Scientist: The target is a monooxygenase from unclassified Paracoccaceae: MKKHFMCTHAFFDDDAKQAFEDASIGMTDRQIFEMMKGEKAEMLGHWRGNDDFFFCHWYAEDEDAIIDHLDKVGFNTLMNTLPNEMPIYMAHDKITDKTAEDMVKEN

The starting nanobody, numbered sequentially along its chain, is: QVQLVESGGGLVQAGDSLRLSCAASGRTDDIFVLGWFRQAPGKERERVASIFRKDDETDYADSVKGRFTISRDNAKRTLYLQMNTLKPEDTAVYYCAAHTKRFRLYWGQGTQVTVSS

Co-folded model of the target and the binder:
Amino acid sequence: MKKHFMCTHAFFDDDAKQAFEDASIGMTDRQIFEMMKGEKAEMLGHWRGNDDFFFCHWYAEDEDAIIDHLDKVGFNTLMNTLPNEMPIYMAHDKITDKTAEDMVKEN
Amino acid sequence: QVQLVESGGGLVQAGDSLRLSCAASGRTDDIFVLGWFRQAPGKERERVASIFRKDDETDYADSVKGRFTISRDNAKRTLYLQMNTLKPEDTAVYYCAAHTKRFRLYWGQGTQVTVSS
Repeated sequence: MKKHFMCTHAFFDDDAKQAFEDASIGMTDRQIFEMMKGEKAEMLGHWRGNDDFFFCHWYAEDEDAIIDHLDKVGFNTLMNTLPNEMPIYMAHDKITDKTAEDMVKEN
Repeated sequence: QVQLVESGGGLVQAGDSLRLSCAASGRTDDIFVLGWFRQAPGKERERVASIFRKDDETDYADSVKGRFTISRDNAKRTLYLQMNTLKPEDTAVYYCAAHTKRFRLYWGQGTQVTVSS
């Protein structure tokens, strides 16, 4: 059963940040999401500013499934990742009419 | 590693057509996305077109949509850019690029395209 995670990604240093930015040049969101789609883990959202950290929403079997996929695509050479399971997930474009309590009980 | 070599650039007149080629060698089975970029003097490098290796789905910058066509020949390991109805604004160095499954981006050396009015 897959679960929602908010992952914080922190670049090791400025060189790693630059390497990440260089490698992503010209990739569309569709191409990025396809790269981050695996059997046991997939990325559903990506939020990145100008700082040395960023956030991704993952839907995955567990934390190890996320870390394994990130290793496969080479991210772990550039950044640390801290997954936090989020049993309460609400998005404006995915209304379920469930309460936060309902969402916690489902897991 | 992946090596990319462009060819087919040159000087042409506005309204002409030109076809660029990019030969890929090395670990080409690791390639995920192929693309063309360009850089005009004094401007930042910009994406022109890309092709997704998985299904050949293409994407184009608005400025070239309808005039340029990206394609590839897997057997020849070659990427193409057919450029029709060329304008002086298309004058730039054109670069072939490859994104790999290991999140690496490789560039060719570039080929100059000059469109005179």

Colleague: All structures and outcomes here are model predictions, untested by experiment.

Scientist: Any binding benefit from changing the binder's Ser50 to Arg and Phe103 to Leu?

Colleague: None. The pair is a large predicted liability. Ser50 in CDR2 hydrogen-bonds to the target's Gln31, while Phe103 in CDR3 nestles among its Phe20, Ala23, Ser24, Met35 and Phe75. The mutant has no reliable pose, and either change could be responsible.

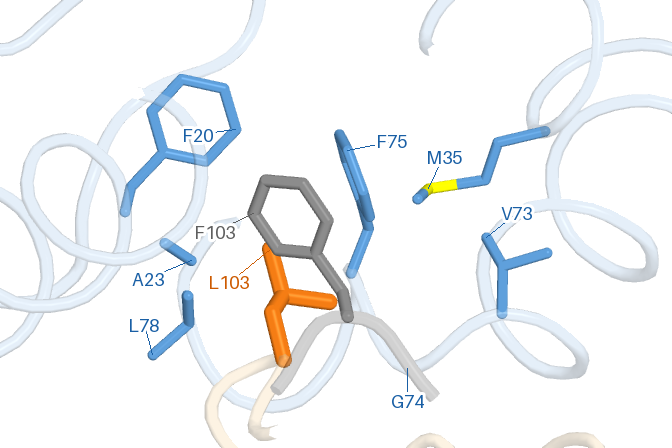
Phe103 to Leu near target Phe20, Met35 and Phe75, with the old side chain gray, the new orange and the target blue. Dashes in these pictures mark polar contacts in a single prediction; the discussion ignores those that don't recur across predictions.

Scientist: How would you classify Ser50 to Lys with Arg104 to Tyr?

Colleague: Strongly affinity-reducing in the prediction, with no dependable pose. Arg104 in CDR3 only grazes the target's Ala23. A long, charged lysine may not fit where serine meets the target's Gln31, though tyrosine could also be at fault.

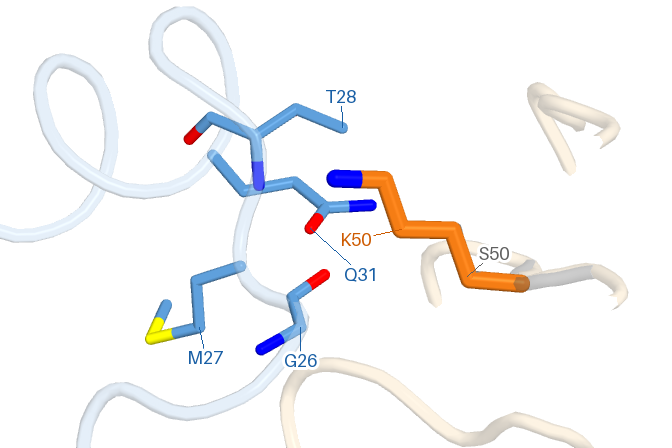
Ser50 to Lys, overlaid on the earlier pose, near target Met27 and Gln31.

Scientist: With Ser50 to Pro and Leu105 to Val, is the complex more or less stable?

Colleague: Much less stable, as modelled, and the pose is uncertain. Proline lacks serine's hydroxyl, and valine may fall short of the target's Ala23 and Ile25, which Leu105 in CDR3 covers. Their effects can't be separated.

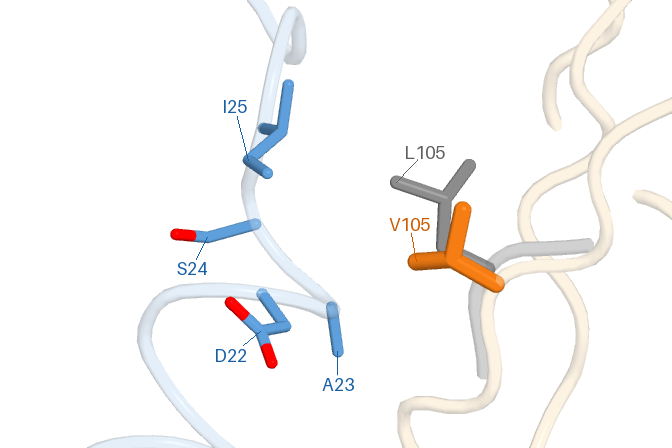
Leu105 to Val, overlaid on the earlier pose, near target Ala23 and Ile25.

Scientist: Does binding gain from Asp59 to Tyr?

Colleague: No, a large loss is predicted. Asp59 in CDR2 just brushes the target's Thr28, and the mutant can't be placed confidently. The ring may be too bulky, but that faint contact explains little.

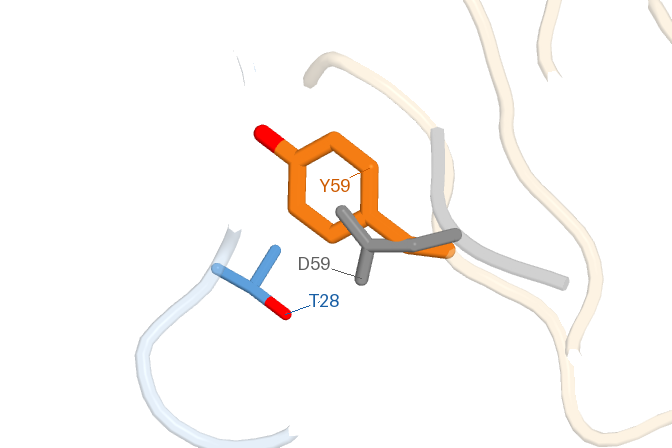
Asp59 to Tyr beside target Thr28.

Scientist: Is His99 to Asp with Thr100 to His enhancing, reducing or neutral?

Colleague: Sharply reducing for predicted affinity, with no convincing pose. Both sit in CDR3. Thr100 hardly reaches the target's Met35, but His99 hydrogen-bonds to its Ile25 backbone and rests against Met27. Aspartate plausibly does neither job well, though both changes may matter.

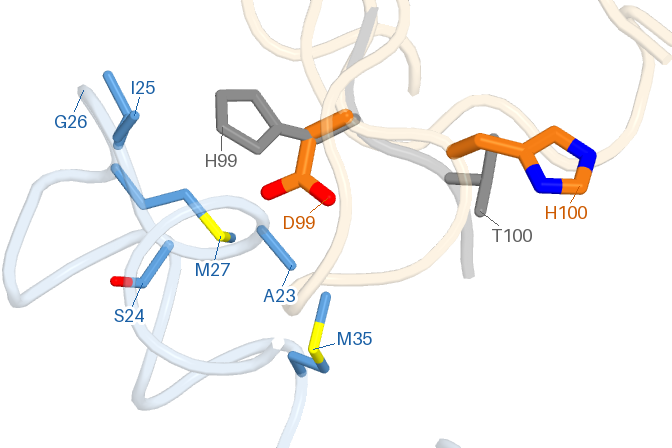
His99 to Asp and Thr100 to His, overlaid on the earlier pose, near target Ile25, Met27 and Met35.

Scientist: What does Phe103 to Trp do to the complex's stability?

Colleague: It's predicted to be more stable. Tryptophan keeps phenylalanine's contacts and adds the target's Met27, Ile32 and Met36. It also hydrogen-bonds to the target's Phe20 backbone, and its own backbone bonds to that of target Val73. The larger ring seems to fill this hydrophobic pocket better, while its NH supplies a donor phenylalanine lacks. This becomes the best design so far.

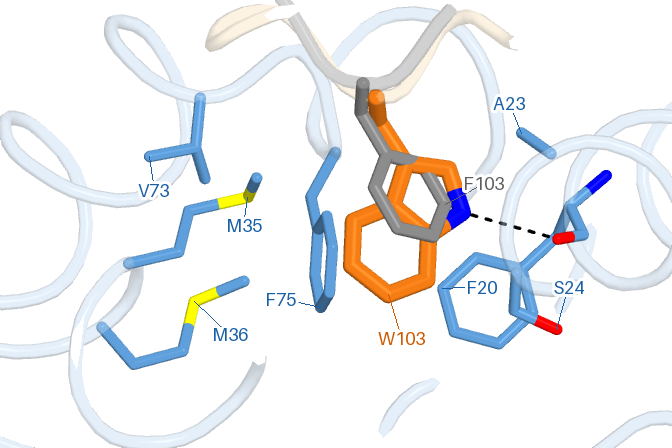
Phe103 to Trp among target Phe20, Met35, Met36, Val73 and Phe75.

Scientist: Any benefit from Glu57 to Val with Trp103 to Leu?

Colleague: None, it's a major predicted liability. Glu57 in CDR2 forms a salt bridge with the target's Arg30, which valine scarcely touches, although the binder's Phe52 now meets it. Leucine keeps only target Phe20, Ala23 and Phe75 and loses both hydrogen bonds. Both losses may contribute.

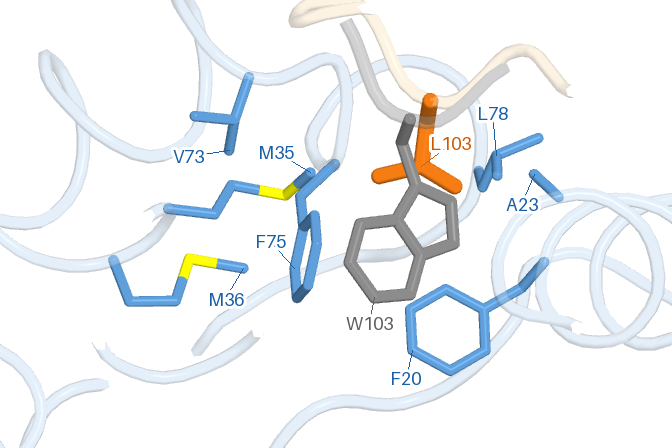
Trp103 to Leu among target Phe20, Ala23 and Phe75.

Scientist: How do you classify Glu57 to Tyr with Arg104 to Gln?

Colleague: Affinity-enhancing, by prediction. Tyrosine replaces the salt bridge with a hydrogen bond while still lying against the target's Arg30, and aromatic rings generally pair well with arginine. The binder's Phe52 also reaches Arg30, while its Phe32 loses target Met27. Gln104, like the arginine it replaces, only skims target Ala23. The contacts point toward tyrosine, but neither change is isolated. Both join Trp103 in the best design so far.

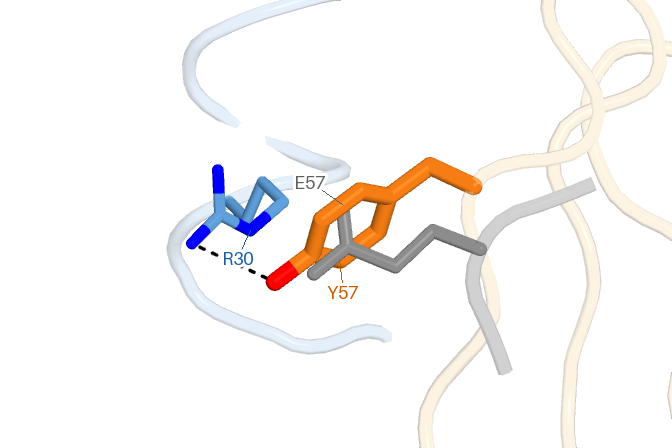
Glu57 to Tyr beside target Arg30.

Scientist: Would Lys101 to Gly make the complex more or less stable?

Colleague: About equally stable, in the model. Either residue at this CDR3 position makes only glancing contact with the target's Met35, Lys72 and Val73, so the side chain seems to add little. Lys101 stays.

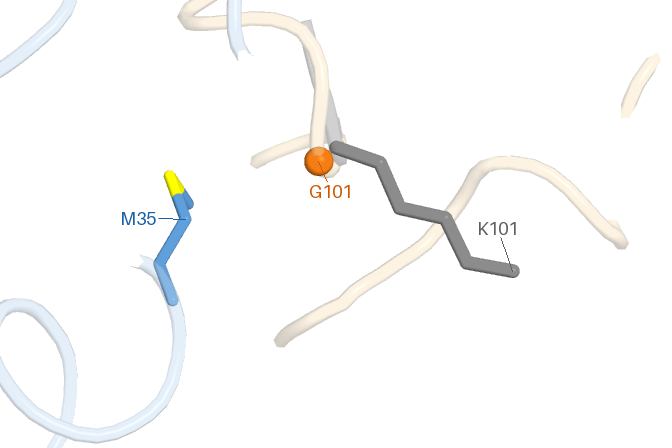
Lys101 to Gly near target Met35.

Scientist: Is there a binding benefit from Trp103 to Gln?

Colleague: No, it's a severe predicted liability, leaving no trustworthy pose. Glutamine can donate a hydrogen bond, but it is smaller and polar, probably a poor match for the target's pocket of methionines and phenylalanines.

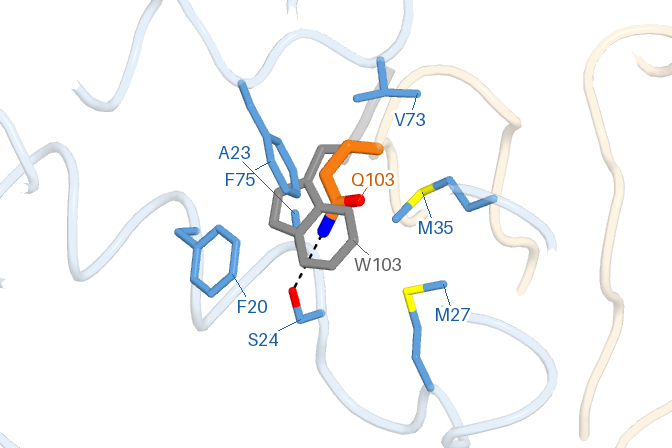
Trp103 to Gln among target Phe20, Met27, Met35 and Phe75.

Scientist: Which class does Val33 to Gln fall into?

Colleague: Strongly affinity-reducing, as computed. Val33 in CDR1 sits against the target's Gln31. Glutamine keeps that contact and adds a hydrogen bond, but the binder loses Ser50's bond to Gln31, along with Tyr57's bond and Phe52's packing at target Arg30. The longer side chain appears to unsettle its neighbors.

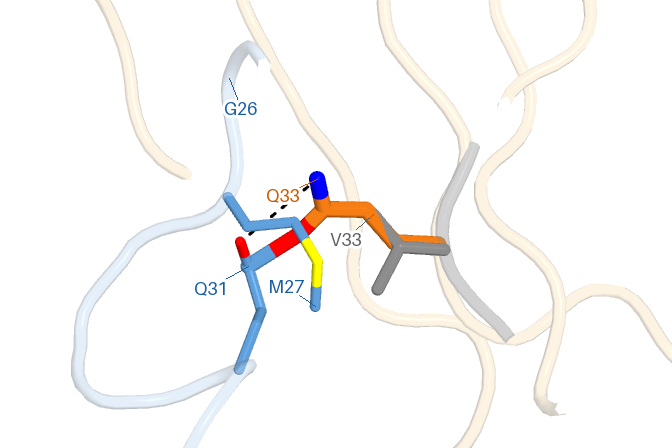
Val33 to Gln near target Gly26, Met27 and Gln31.

Scientist: And is the complex more or less stable with His99 to Ile?

Colleague: Far less stable, by prediction. Isoleucine touches the target's Gly26 and Met27 but can't hydrogen-bond to its Ile25 backbone. The binder's framework residues Phe37 and Arg47 lose target Ile25 and Gly26 respectively, and Phe52 loses Arg30, while Asp59 gains target Thr28. Histidine may hold this target loop in register with the framework.

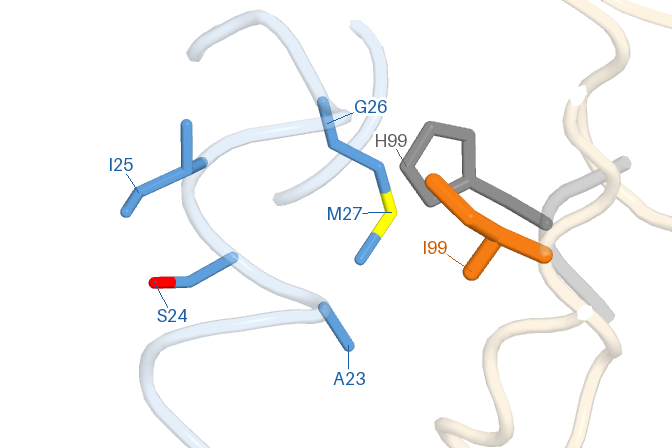
His99 to Ile beside target Ile25, Gly26 and Met27.

Scientist: Any benefit from Val33 to Tyr with His99 to Val?

Colleague: None. The predicted loss is large and the pose unresolved. Valine also lacks histidine's hydrogen-bonding ring, and tyrosine may crowd the target's Gln31. Either could be enough.

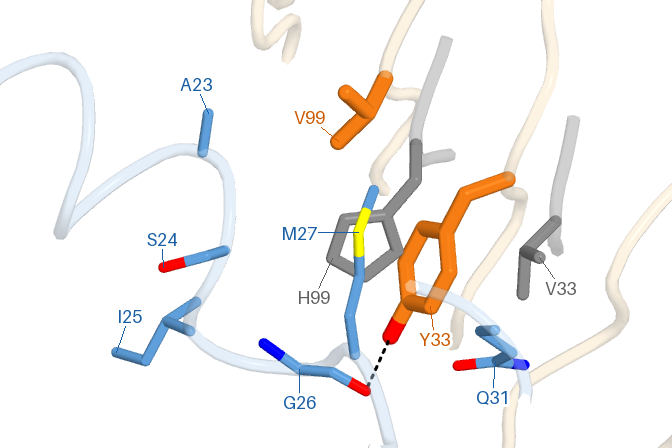
His99 to Val and Val33 to Tyr near target Ile25, Met27 and Gln31.

Scientist: Would you call Phe32 to Asp enhancing, reducing or neutral?

Colleague: Neutral for predicted affinity. Phe32 in CDR1 lies against the target's Gln31, Glu34 and Met35, whereas aspartate merely grazes Met35. The binder's Ser50 loses its bond to Gln31, but His99 gains one and packs against Gln31 and target Gly26, perhaps compensating. Phe32 stays.

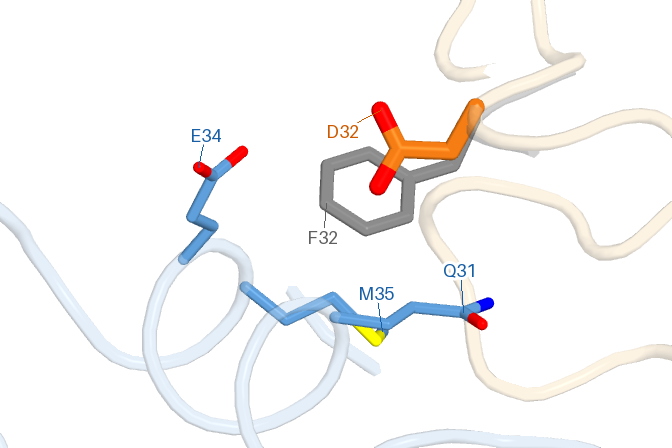
Phe32 to Asp near target Gln31, Glu34 and Met35.

Scientist: If Arg53 to Trp and Thr58 to Ala go in, is the complex more or less stable?

Colleague: More stable, as modelled. Neither CDR2 position touches the target consistently, before or after, and the binder's Lys54 loses its salt bridge to target Glu34. The contacts don't explain the gain. Both changes are carried into the best design so far.

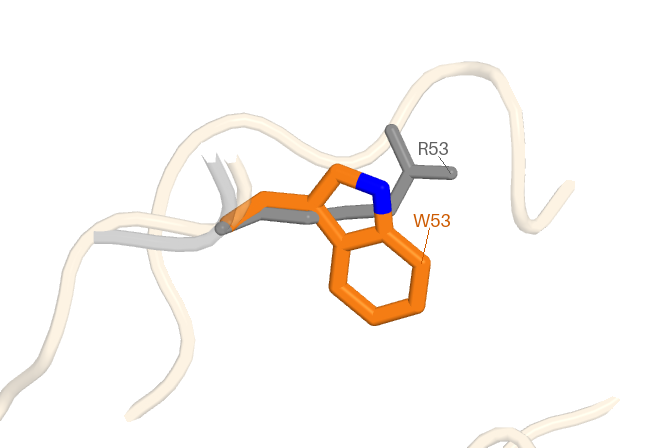
Arg53 to Trp, with no target residue close enough to draw.

Scientist: Does binding benefit from Phe52 to Arg with His99 to Ser?

Colleague: No, they're a heavy predicted liability, with no settled pose. Phe52 in CDR2 spans the target's Arg30, Gln31 and Glu34. Arginine might be repelled by Arg30, and serine may be too short to reach the target's Ile25 backbone. The blame can't be divided.

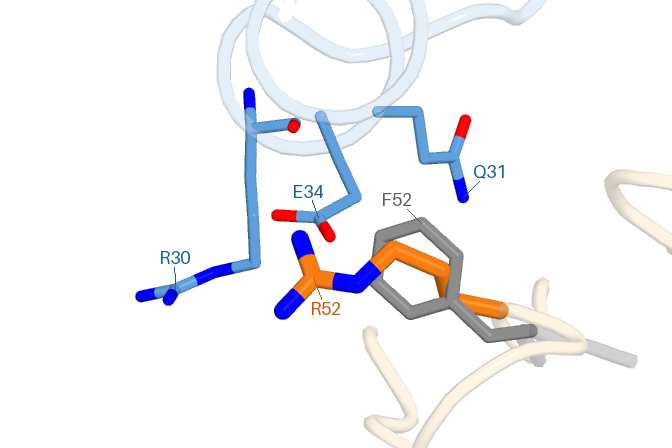
Phe52 to Arg, overlaid on the earlier pose, near target Arg30, Gln31 and Glu34.

Scientist: How would you classify Trp103 to Phe?

Colleague: Affinity-reducing, in the prediction. Phenylalanine still occupies the pocket but loses the target's Ile32 and Met36 and both hydrogen bonds. The binder's Phe32 regains target Met27 and His99 bonds to the target's Ala23 backbone, apparently without making up the difference.

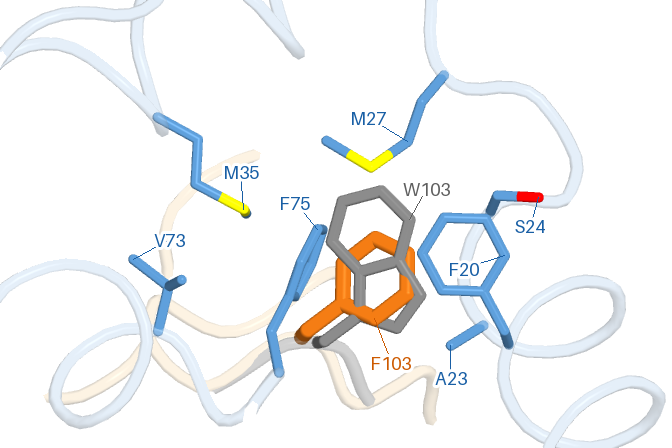
Trp103 to Phe among target Phe20, Met27, Met35 and Phe75.

Scientist: With Lys101 to Tyr and Trp103 to Phe together, is the complex more or less stable?

Colleague: Less stable, as computed. Tyrosine stays as peripheral as lysine. Phenylalanine again lacks both hydrogen bonds and misses the target's Ile32 and Met36, and now Met27 too. The binder's Phe32 picks up Met27 and Leu105 gains target Ile25, but tyrosine brings no evident rescue.

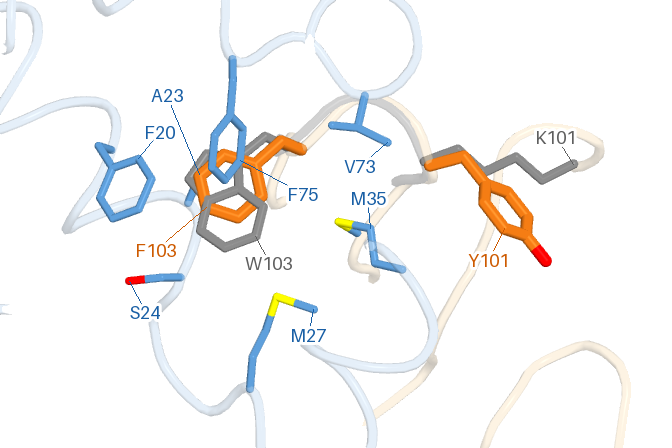
Trp103 to Phe and Lys101 to Tyr near target Phe20, Met35, Val73 and Phe75.

Scientist: Which design comes out best overall?

Colleague: The one combining Phe103 to Trp, Glu57 to Tyr, Arg104 to Gln, Arg53 to Trp and Thr58 to Ala. It is predicted to bind far better than the start, with a confidently modelled interface: QVQLVESGGGLVQAGDSLRLSCAASGRTDDIFVLGWFRQAPGKERERVASIFWKDDYADYADSVKGRFTISRDNAKRTLYLQMNTLKPEDTAVYYCAAHTKRWQLYWGQGTQVTVSS

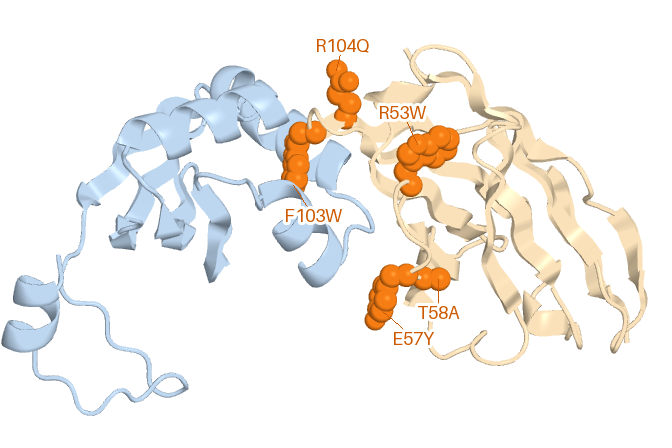
The final complex, with the target pale blue, the binder pale orange and the changed side chains as orange spheres.

Scientist: So what does this target want from a binder?

Colleague: The predictions favor tryptophan at binder position 103, filling the hydrophobic pocket between the target's helices and hydrogen-bonding to its backbone. Phenylalanine does less well there, and glutamine far worse. They favor histidine at 99 to bond to the target's Ile25 backbone, with the binder's Phe37, Arg47 and Trp107 lining the same loop.

Around the target's Arg30 and Gln31, they favor aromatic residues at binder positions 52 and 57 and compact ones at 33 and 50, though of these only 33 is ever changed alone. Binder positions 32 and 101 look more tolerant. Avoid shrinking Trp103, replacing His99, putting tyrosine at 59, or adding a hydrogen bond at the cost of neighboring contacts.